Designing a minibinder against USG-1 protein homolog

The target is USG-1 protein homolog (usg) from Azotobacter vinelandii.

Target sequence: MSPAIDIAIVGATGTVGAAIVEILEERDFPVGQLHLLASPASAGKSVSFKGRNLRVKSIEAFDFAQVRLVFFAAGQAVTRQYASQARAAGCMLVDLSGALPLQQAPRVVAEVNPQVLEKLEAPCQVTSPASQVVALALALAPLRPLVRWRHLGVTACLPVSSLGREGVAELARQTTELLNGRPPKPRFFDRQIAFNLLGRVGDSDTAGHTGLERRLVEESRQVLDAPELKISVTCLMAPVFFGDSLSLAVQASQAIDPSAVRAALERAPGLELIEPDDCPTVIGDAVGQDVAYVGRVRTGVDDACELDLWIASDNVRKGSALNAVQLAELLIKQGR

Starting binder sequence: SEDQVMELFYRALRIWFIAFRLMRQGDKEGAIKKLEEAKKIFEEIKRLNPDDPEIKELVKKIDELIEEVKRGDPNALEKVEEFLTELFEILYELMES

The two are predicted to dock like this:
């Protein structure tokens, strides 16, 4: 087994950062010293790890020369601010924010394109992609050999936890307000999210696309090794606390054999194919699980060249923290 | 602090959803483990709010739920699900302070 390595987790008090700590313990990752980093406002909190209490430290005073591996599980601004320091100290970086350029820190899903890690120059920089890209790549990568793709349509139903603690708090508060017969007062969202759908997540650019939608396009192309694939993405906010739900429509140049698709999905790592007469849900199936769930696999109503399917996935665990830890495991196995 | 209590509540909420799913899947041992994790978090919330009778009652209800799951009570799944409504009500009260 690899010798223990010293690790820092940036954003350790957030939902994803806490999940990384949990998964490192569950998988018996060879952790030496574990440094939990957060903003000064969060510093001083105590987190249990393997029966020990660890104090969360302020990132501002941290010397990255103390660690070999850094998880960036905070926002993009934090990664932009500290990633060059960590790299200059010789750290391997696993970024979850997407702030680093695709060529500098390639997007990797452990079950899909792990060979990308073998080509990285030390010290390695890698990004765990958006949780929606993790989910769609797990389902679509096994299908790449079966057909030539022309287009991919994605509707991604995002949980409020994708926007962090404030999103979760606002859905809970608005739900409580409505159930108590009071008008909701939006604070984090610009309107009611409880019992509603918001057809846009974040601000649109001049062409009408959000940054997240553009990110899903770019990251999906890289992870699937499909730079010419045309991808249409709509991200909406659903009144759901945890878990991504995705509708995927694949348009191929030739007729798709549903039996071959189901066989490929049955064998796919990181994926669970649900029974044909059922549909996976985030709360019923995916939350807390190490796999993404796929179902509703069928060809188009009038088009044997179209394949439609549904995915439910845990945006915090499989879609973020677990994939990041799996990338770190792969890097360590390479002796990096 | 208020930030600390809210952070604890958000972690407990996620753990509760996991426990509910485990119960639906028939993983009794996994569900009990998650309910006990949630209980520890609510005990810390109670420590930070020692005079709140609703939080005291919540911790007591969690103990009762855990024992019902251990016994294999046929209504335990429904009660775990109904507990979510109580969690939302308490969150509302904490946010209104």
């Amino acid at each position: 087994m690899s010798p223990a390595i010293d690790i820092a987790i940036v954003g350790a008090t957030g939902t994803v950062g806490a999940a990384i700590v949990e998964i490192l313990e569950e998988r018996d990752f060879p952790v030496g010293q574990l440094h939990l980093l957060a903003s000064p406002a969060s510093a001083g909190k105590s987190v249990s790890f393997k029966g020990r209490n660890l104090r969360v430290k302020s990132i501002e005073a941290f010397d990255f020369a103390q660690v070999r591996l850094v998880f960036f599980a905070a926002g993009q601004a934090v990664t932009r601010q500290y990633a060059s320091q960590a790299r200059a100290a010789g750290c391997m970086l696993v970024d979850l924010s997407g702030a680093l350029p695709l060529q500098q820190a390639p997007r990797v899903v452990a079950e899909v394109n792990p060979q990308v890690l073998e080509k990285l120059e030390a010290p390695c920089q890698v990004t765990s992609p958006a949780s929606q890209v993790v989910a769609l790549a797990l389902a679509l990568a096994p299908l790449r050999p079966l057909v030539r793709w022309r287009h991919l349509g994605v509707t991604a139903c995002l949980p409020v936890s994708s926007l962090g603690r404030e999103g979760v708090a606002e859905l809970a508060r608005q739900t409580t307000e409505l159930l108590n017969g009071r008008p909701p007062k939006p604070r984090f969202f610009d309107r009611q999210i409880a019992f509603n759908l918001l057809g846009r997540v974040g601000d649109s650019d001049t062409a009408g696309h959000t940054g997240l939608e553009r990110r899903l396009v770019e990251e999906s192309r890289q992870v699937l090794d499909a730079p010419e694939l045309k991808i249409s993405v709509t991200c909406l906010m659903a009144p759901v606390f945890f878990g991504d739900s995705l509708s995927l429509a694949v348009q191929a140049s030739q007729a798709i054999d549903p039996s071959a698709v189901r066989a490929a999905l049955e064998r796919a790592p990181g994926l669970e194919l649900i029974e044909p007469d059922d549909c996976p849900t985030v709360i019923g199936d995916a939350v807390g699980q190490d796999v993404a769930y796929v179902g509703r696999v069928r060809t188009g109503v009038d088009d044997a060249c179209e394949l439609d399917l549904w995915i439910a996935s845990d945006n915090v665990r499989k879609g973020s923290a677990l994939n990041a830890v799996q990338l770190a495991e792969l890097l360590i196995k390479q002796g990096r | 602090s208020e930030d600390q209590v809210m952070e604890l509540f958000y972690r407990a909420l996620r753990i509760w959803f996991i426990a509910f799913r485990l119960m639906r899947q028939g993983d009794k041992e996994g569900a009990i483990k998650k309910l006990e994790e949630a209980k520890k978090i609510f005990e810390e919330i109670k420590r930070l709010n020692p005079d709140d009778p609703e939080i005291k009652e919540l911790v007591k209800k969690i103990d009762e739920l855990i024992e019902e799951v251990k016994r294999g009570d046929p209504n335990a799944l429904e009660k775990v699900e109904e507990f979510l409504t109580e969690l939302f009500e308490i969150l509302y009260e904490l946010m209104e302070s």

All structures and binding outcomes here are computed predictions, and none has been measured in an experiment.

Round 1. The binder's Asn49 goes to Asp, Asp51 to Ser and Asp52 to Asn, all in one loop. The starting design has no reliable placement on the target, so the old residues have no contacts to report. These changes together: no difference in predicted binding. The variant is just as poorly placed, so rearranging the loop's charges seems insufficient, and the start remains the running best.

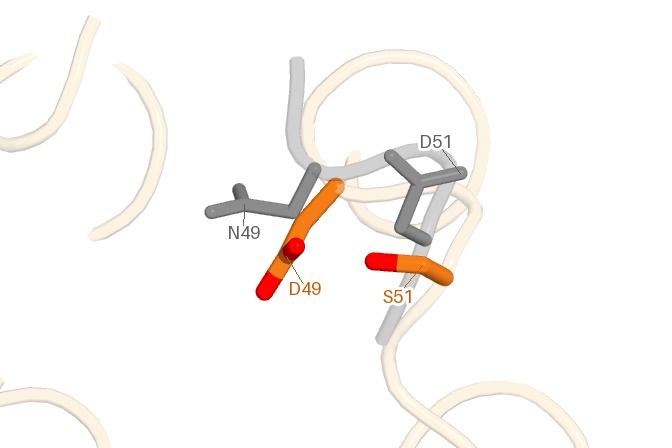
Asn49 to Asp and Asp51 to Ser, with old side chains gray and new ones orange; target residues, blue in close-ups, are too distant to appear. These views use one predicted model apiece and draw its polar contacts as dashes; some don't hold up in repeat predictions, and the text doesn't count them.

Round 2. The same loop changes return, joined by Leu91 to Phe in the binder's helix 4, which likewise has no assignable contacts. For this variant, the predicted strength of binding grows sharply, and all four changes carry forward. The binder now has a defined position, with Phe91 against target Ala169 and Ala172 and the loop residues making no lasting contact. Only Phe91 separates this variant from round 1, so it earns the credit in this background. Alanines leave a shallow surface on a helix, which a broad ring probably covers better than leucine does.

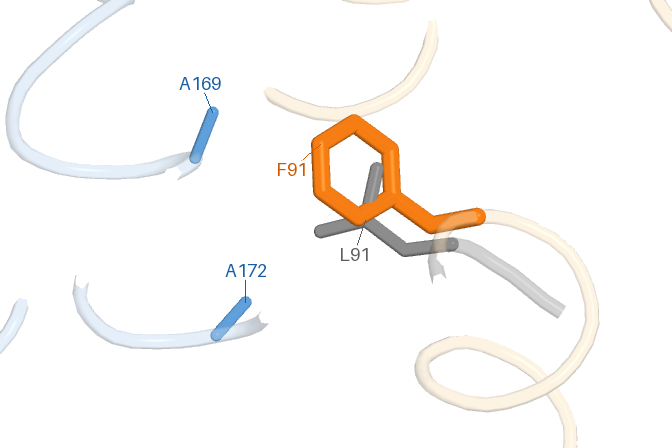
Leu91 to Phe, with target Ala169 and Ala172.

Round 3. The binder takes Lys39 to Leu in helix 2, Val59 to Leu in helix 3, and Phe91 to Leu. Of the old residues, only Phe91 steadily touches the target, at Ala169 and Ala172. Relative to the running best, this set seems to strongly disfavor modelled complex formation. The binder no longer docks convincingly. Losing the ring is the likeliest cause, given round 2, though the other changes may contribute.

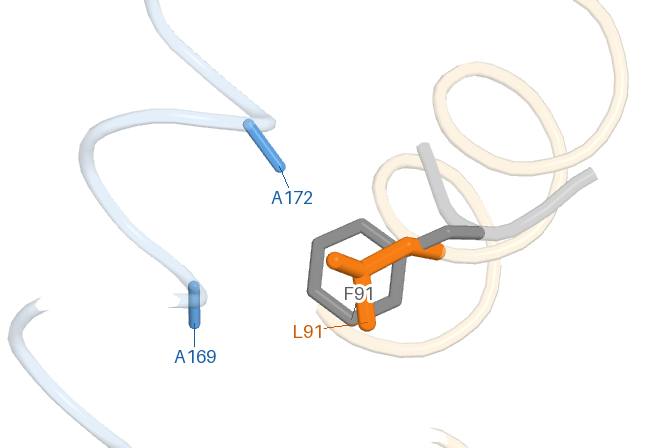
Phe91 to Leu, with target Ala169 and Ala172.

Round 4. Tyr10 to Phe, in the binder's helix 1, comes with Phe91 to Leu. Tyr10 lies against target Thr15, Arg165, Val168 and Phe242, while Phe91 covers the alanines. This pair: a much worse binder in the prediction. No dependable placement emerges. A tyrosine hydroxyl plausibly suits those partly polar surroundings, but Leu91 could explain the whole loss.

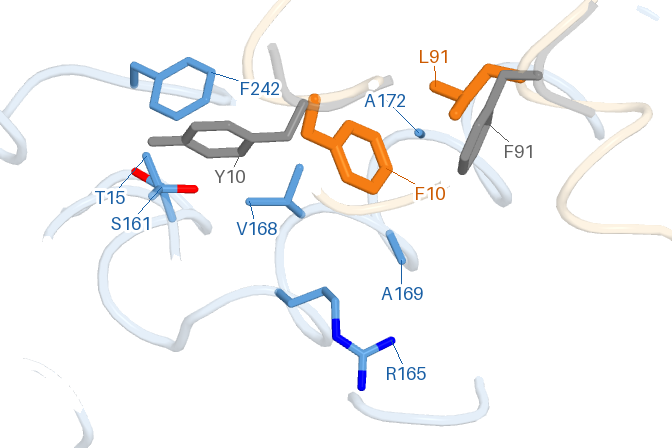
Tyr10 to Phe and Phe91 to Leu, with target Thr15, Ser161, Arg165, Val168, Ala169, Ala172 and Phe242.

Round 5. Phe9 to Trp, also in helix 1, accompanies Phe91 to Leu. The binder's Phe9 rests on target Val168 and Ala172, sharing the latter with Phe91. For this variant, the expected strength of binding shrinks. Its position on the target is again uncertain. The larger ring at position 9 apparently cannot make up for Phe91, and its own effect stays unknown.

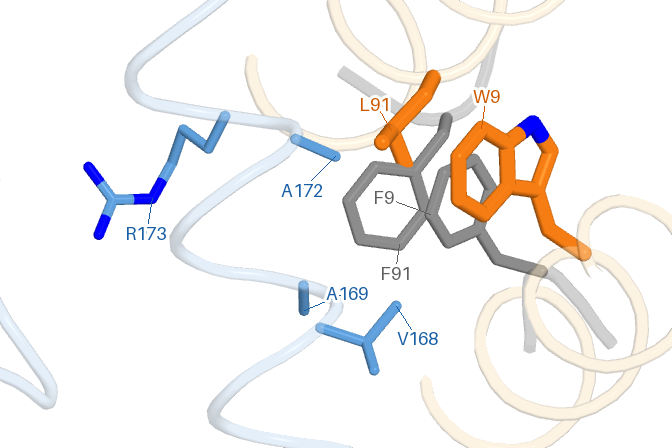
Phe9 to Trp and Phe91 to Leu, with target Val168, Ala169, Ala172 and Arg173.

Round 6. The binder's helix 1 takes Phe17 to Met, Ile18 to Leu and Arg21 to Leu. Phe17 meets target Phe241, Phe242 and Ile283, and Ile18 meets target Val287 and Gly288. Arg21 lies along target Gly284, Asp285 and Gln289 and hydrogen bonds to the Val287 backbone. Relative to the running best, these changes seem to heavily disfavor complex formation in the prediction. The binder loses its defined position, perhaps because it gives up both aromatic packing and a hydrogen bond donor, but no single change can be blamed.

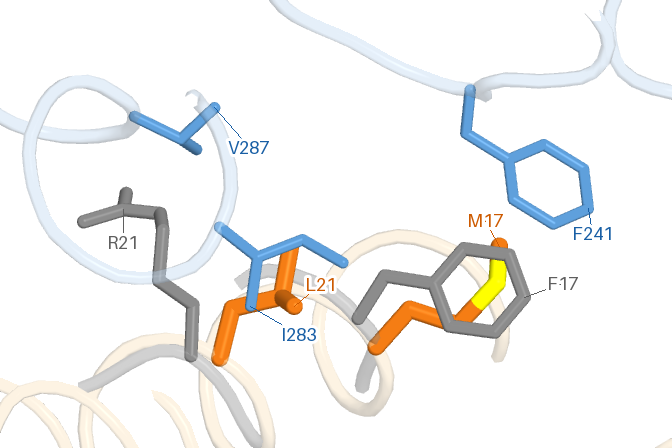
Arg21 to Leu and Phe17 to Met, with the old binder overlaid on the new pose, beside target Phe241, Ile283 and Val287.

Round 7. Val5 to Leu and Ala12 to Phe in the binder's helix 1 join Ile45 to Phe in helix 2. None of the old residues consistently reaches the target. These changes together: a far better binder by prediction, and the new running best. The new side chains also stay off the target, although binder Met6 gains contact with target Arg165. The contacts hardly explain so large a gain. Bulkier hydrophobic residues may fill out the binder's core and steady helix 1.

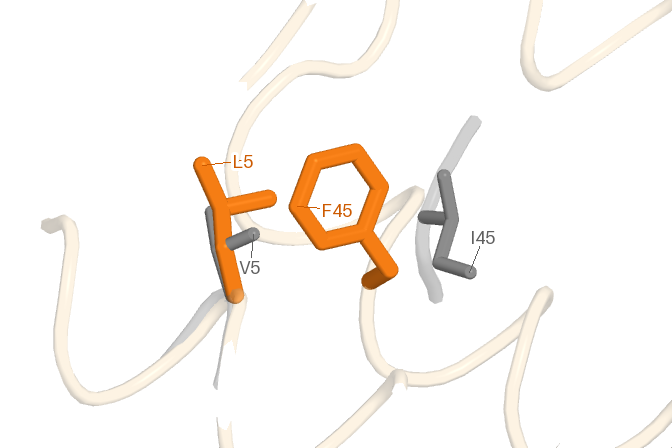
Val5 to Leu and Ile45 to Phe, with no target residue near enough to draw.

Round 8. The binder's Glu7, which leans on target Arg165 from helix 1, goes to Leu. Met95, which leans on target Arg173 from helix 4, goes to His. For this variant, the computed strength of binding shrinks. Leu7 keeps the Arg165 contact, but His95 only grazes target Arg173 and Arg187. Binder Asp3 gains a salt bridge to target Lys45, and binder Arg21 a hydrogen bond to the target's Asp285 backbone. Removing a negative charge beside an arginine, or loosening the packing at position 95, may outweigh those gains.

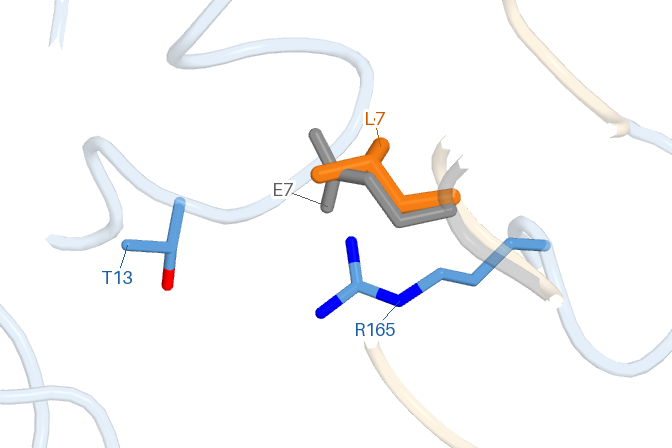
Glu7 to Leu, with target Thr13 and Arg165.

Round 9. Tyr92 to Trp, in the binder's helix 4, is the only change. Tyr92 lies across target Arg173, Thr176 and Glu177 and hydrogen bonds to target Arg182. Relative to the running best, Trp seems to disfavor predicted complex formation. It keeps the packing but loses the hydrogen bond. Binder Glu89 also loses its bond to target Asn180, and Phe91 its contact with target Ala172. The missing hydroxyl probably matters, and the larger ring may nudge helix 4 out of place.

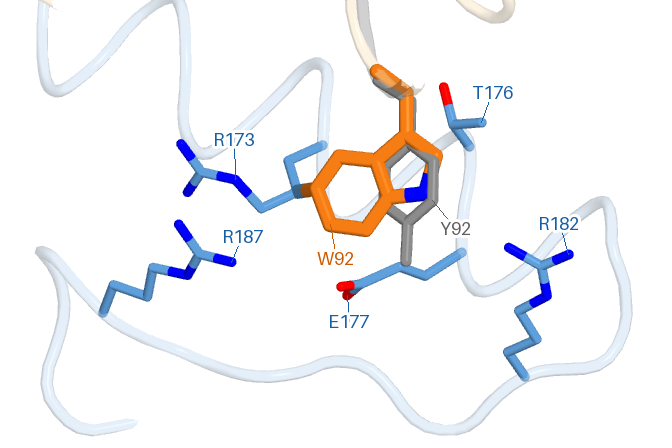
Tyr92 to Trp, with target Arg173, Thr176, Glu177, Arg182 and Arg187.

Round 10. The binder takes Glu7 to Gln, Arg21 to Asp and Phe88 to His. Glu7 touches target Arg165, Arg21 follows the target loop around Asp285, and Phe88 reaches from helix 4 to target Ala172 and Phe241. This combination: a much worse binder as modelled. Gln7 still meets Arg165, and His88 keeps Phe241 but trades Ala172 for a backbone hydrogen bond with target Thr176. Binder Asp21 and Gln25 bond to the target loop's backbone, while Met6 loses target Arg165 and Phe9 loses target Val168. The new hydrogen bonds may not repay the lost packing or an acid placed near target Asp285.

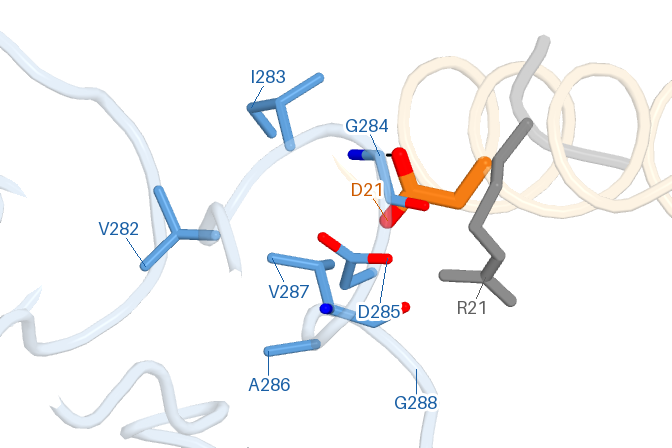
Arg21 to Asp, with the target stretch from Val282 to Gly288.

Round 11. The binder's helix 4 takes Phe83 to Leu, Thr85 to Tyr and Met95 to Glu. Only Met95 has a regular partner, target Arg173. For this variant, the predicted strength of binding grows slightly, and all three changes carry forward. Glu95 forms a salt bridge with Arg173, Tyr85 brushes target Asn180, and Leu83 stays off the interface, while binder Met6 loses target Arg165. Charge pairing is a plausible source of the small gain, but it is not tested alone.

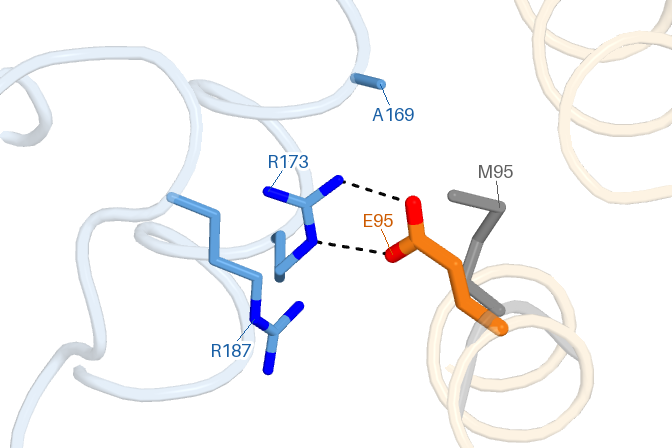
Met95 to Glu, with target Ala169, Arg173 and Arg187.

Round 12. Met6 to Asp replaces a binder helix 1 residue that now rests on target Glu166 and Ala169. Relative to the running best, it seems to leave predicted complex formation essentially unaffected, so Met6 stays. Asp6 contacts target Arg165 instead, binder Glu95 adds packing against target Arg173, and binder Asp3 sits near the like-charged target Glu166. Gains and penalties may roughly cancel on this patch of mixed charge.

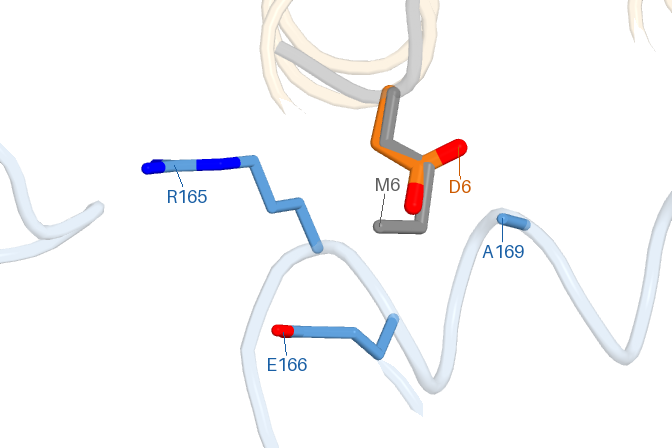
Met6 to Asp, with target Arg165, Glu166 and Ala169.

Round 13. The binder takes Met6 to Tyr and Phe88 to Val. Met6 touches target Glu166 and Ala169, and Phe88 spans target Ala172 and Phe241. This pair: a worse binder by prediction. Tyr6 keeps methionine's partners, adds target Arg165 and hydrogen bonds to target Arg173. Val88, however, loses Phe241 and only skims target Ala172 and Thr176. Binder Glu89 loses its bond to target Asn180, and binder Glu96 switches its salt bridge from target Arg187 to Arg182. Valine is probably too short here, though Tyr6 could share the blame.

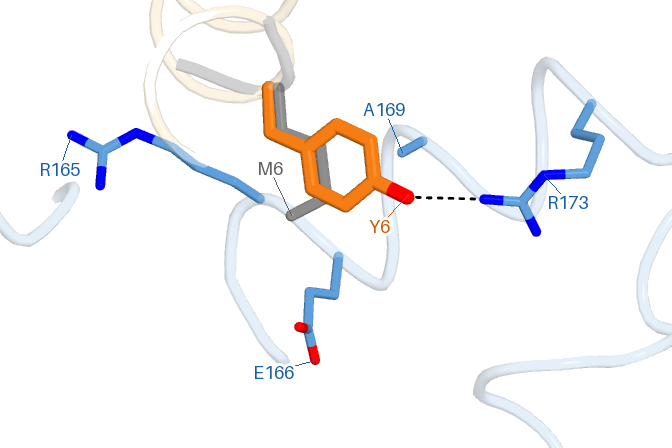
Met6 to Tyr, with target Arg165, Glu166, Ala169 and Arg173.

Round 14. The binder takes Tyr85 to Trp and Glu95 to Met. Tyr85 lightly touches target Asn180, and Glu95 pairs with target Arg173. For this variant, the predicted strength of binding persists at about the same level, and the running best stands. Trp85 settles against target Thr176 and Leu179, while Met95 finds no stable partner. The added packing may offset the lost salt bridge, or neither may matter much.

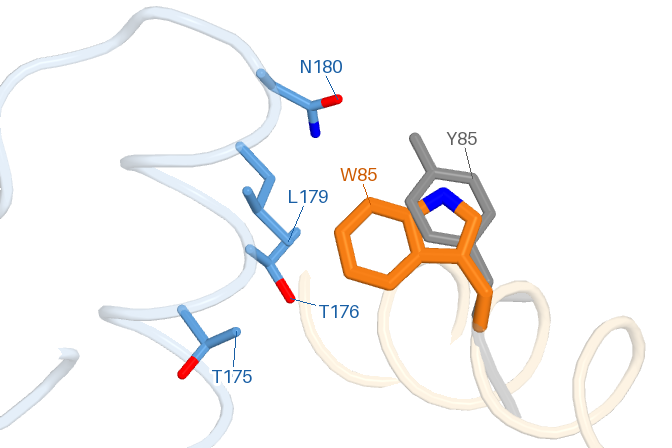
Tyr85 to Trp, with target Thr175, Thr176, Leu179 and Asn180.

The best design overall comes from round 11 and also carries the changes from rounds 2 and 7. Its interface is confidently modelled, and it is predicted to bind far better than the start.

Final binder sequence: SEDQLMELFYRFLRIWFIAFRLMRQGDKEGAIKKLEEAKKIFEEFKRLDPSNPEIKELVKKIDELIEEVKRGDPNALEKVEELLYELFEIFYELEES

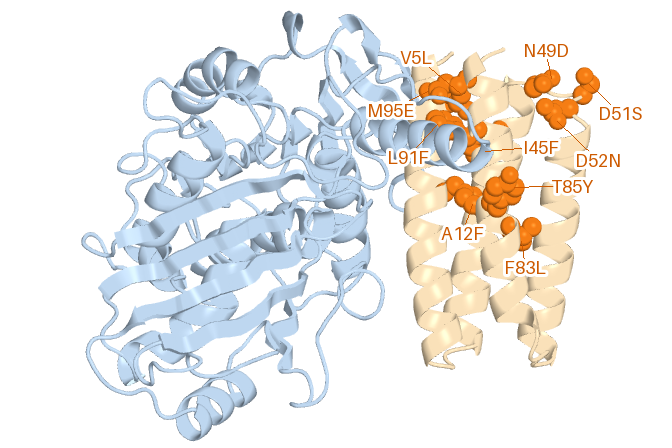
The whole final complex, with the target pale blue, the binder pale orange, and side chains that differ from the start as orange spheres.

The predictions favor a binder whose helices 1 and 4 lay aromatic rings over target Val168, Ala169, Ala172, Phe241 and Phe242. Binder Phe91 has the clearest support. Phe9, Tyr10, Phe17 and Phe88 share that surface, though each is changed only alongside other positions. Along helix 1, Leu13 adds hydrophobic packing and Arg14 pairs with target Asp314, while Ile18, Phe20 and the hydrogen bond donor Arg21 engage the target loop from Ile283 to Gln289.

At the polar edge, the predictions favor Tyr over Trp at binder position 92. Binder Glu89, Glu95 and Glu96 meet target Asn180, Arg173 and Arg187 respectively, although position 95 appears to allow some variation, as do 6 and 85. Away from the interface, larger hydrophobic residues at 5, 12 and 45 are favored as a group. The changes to avoid are Leu at 91 and Trp at 92 and, less certainly, a small or polar residue at 88 or the loss of Phe17 or Arg21.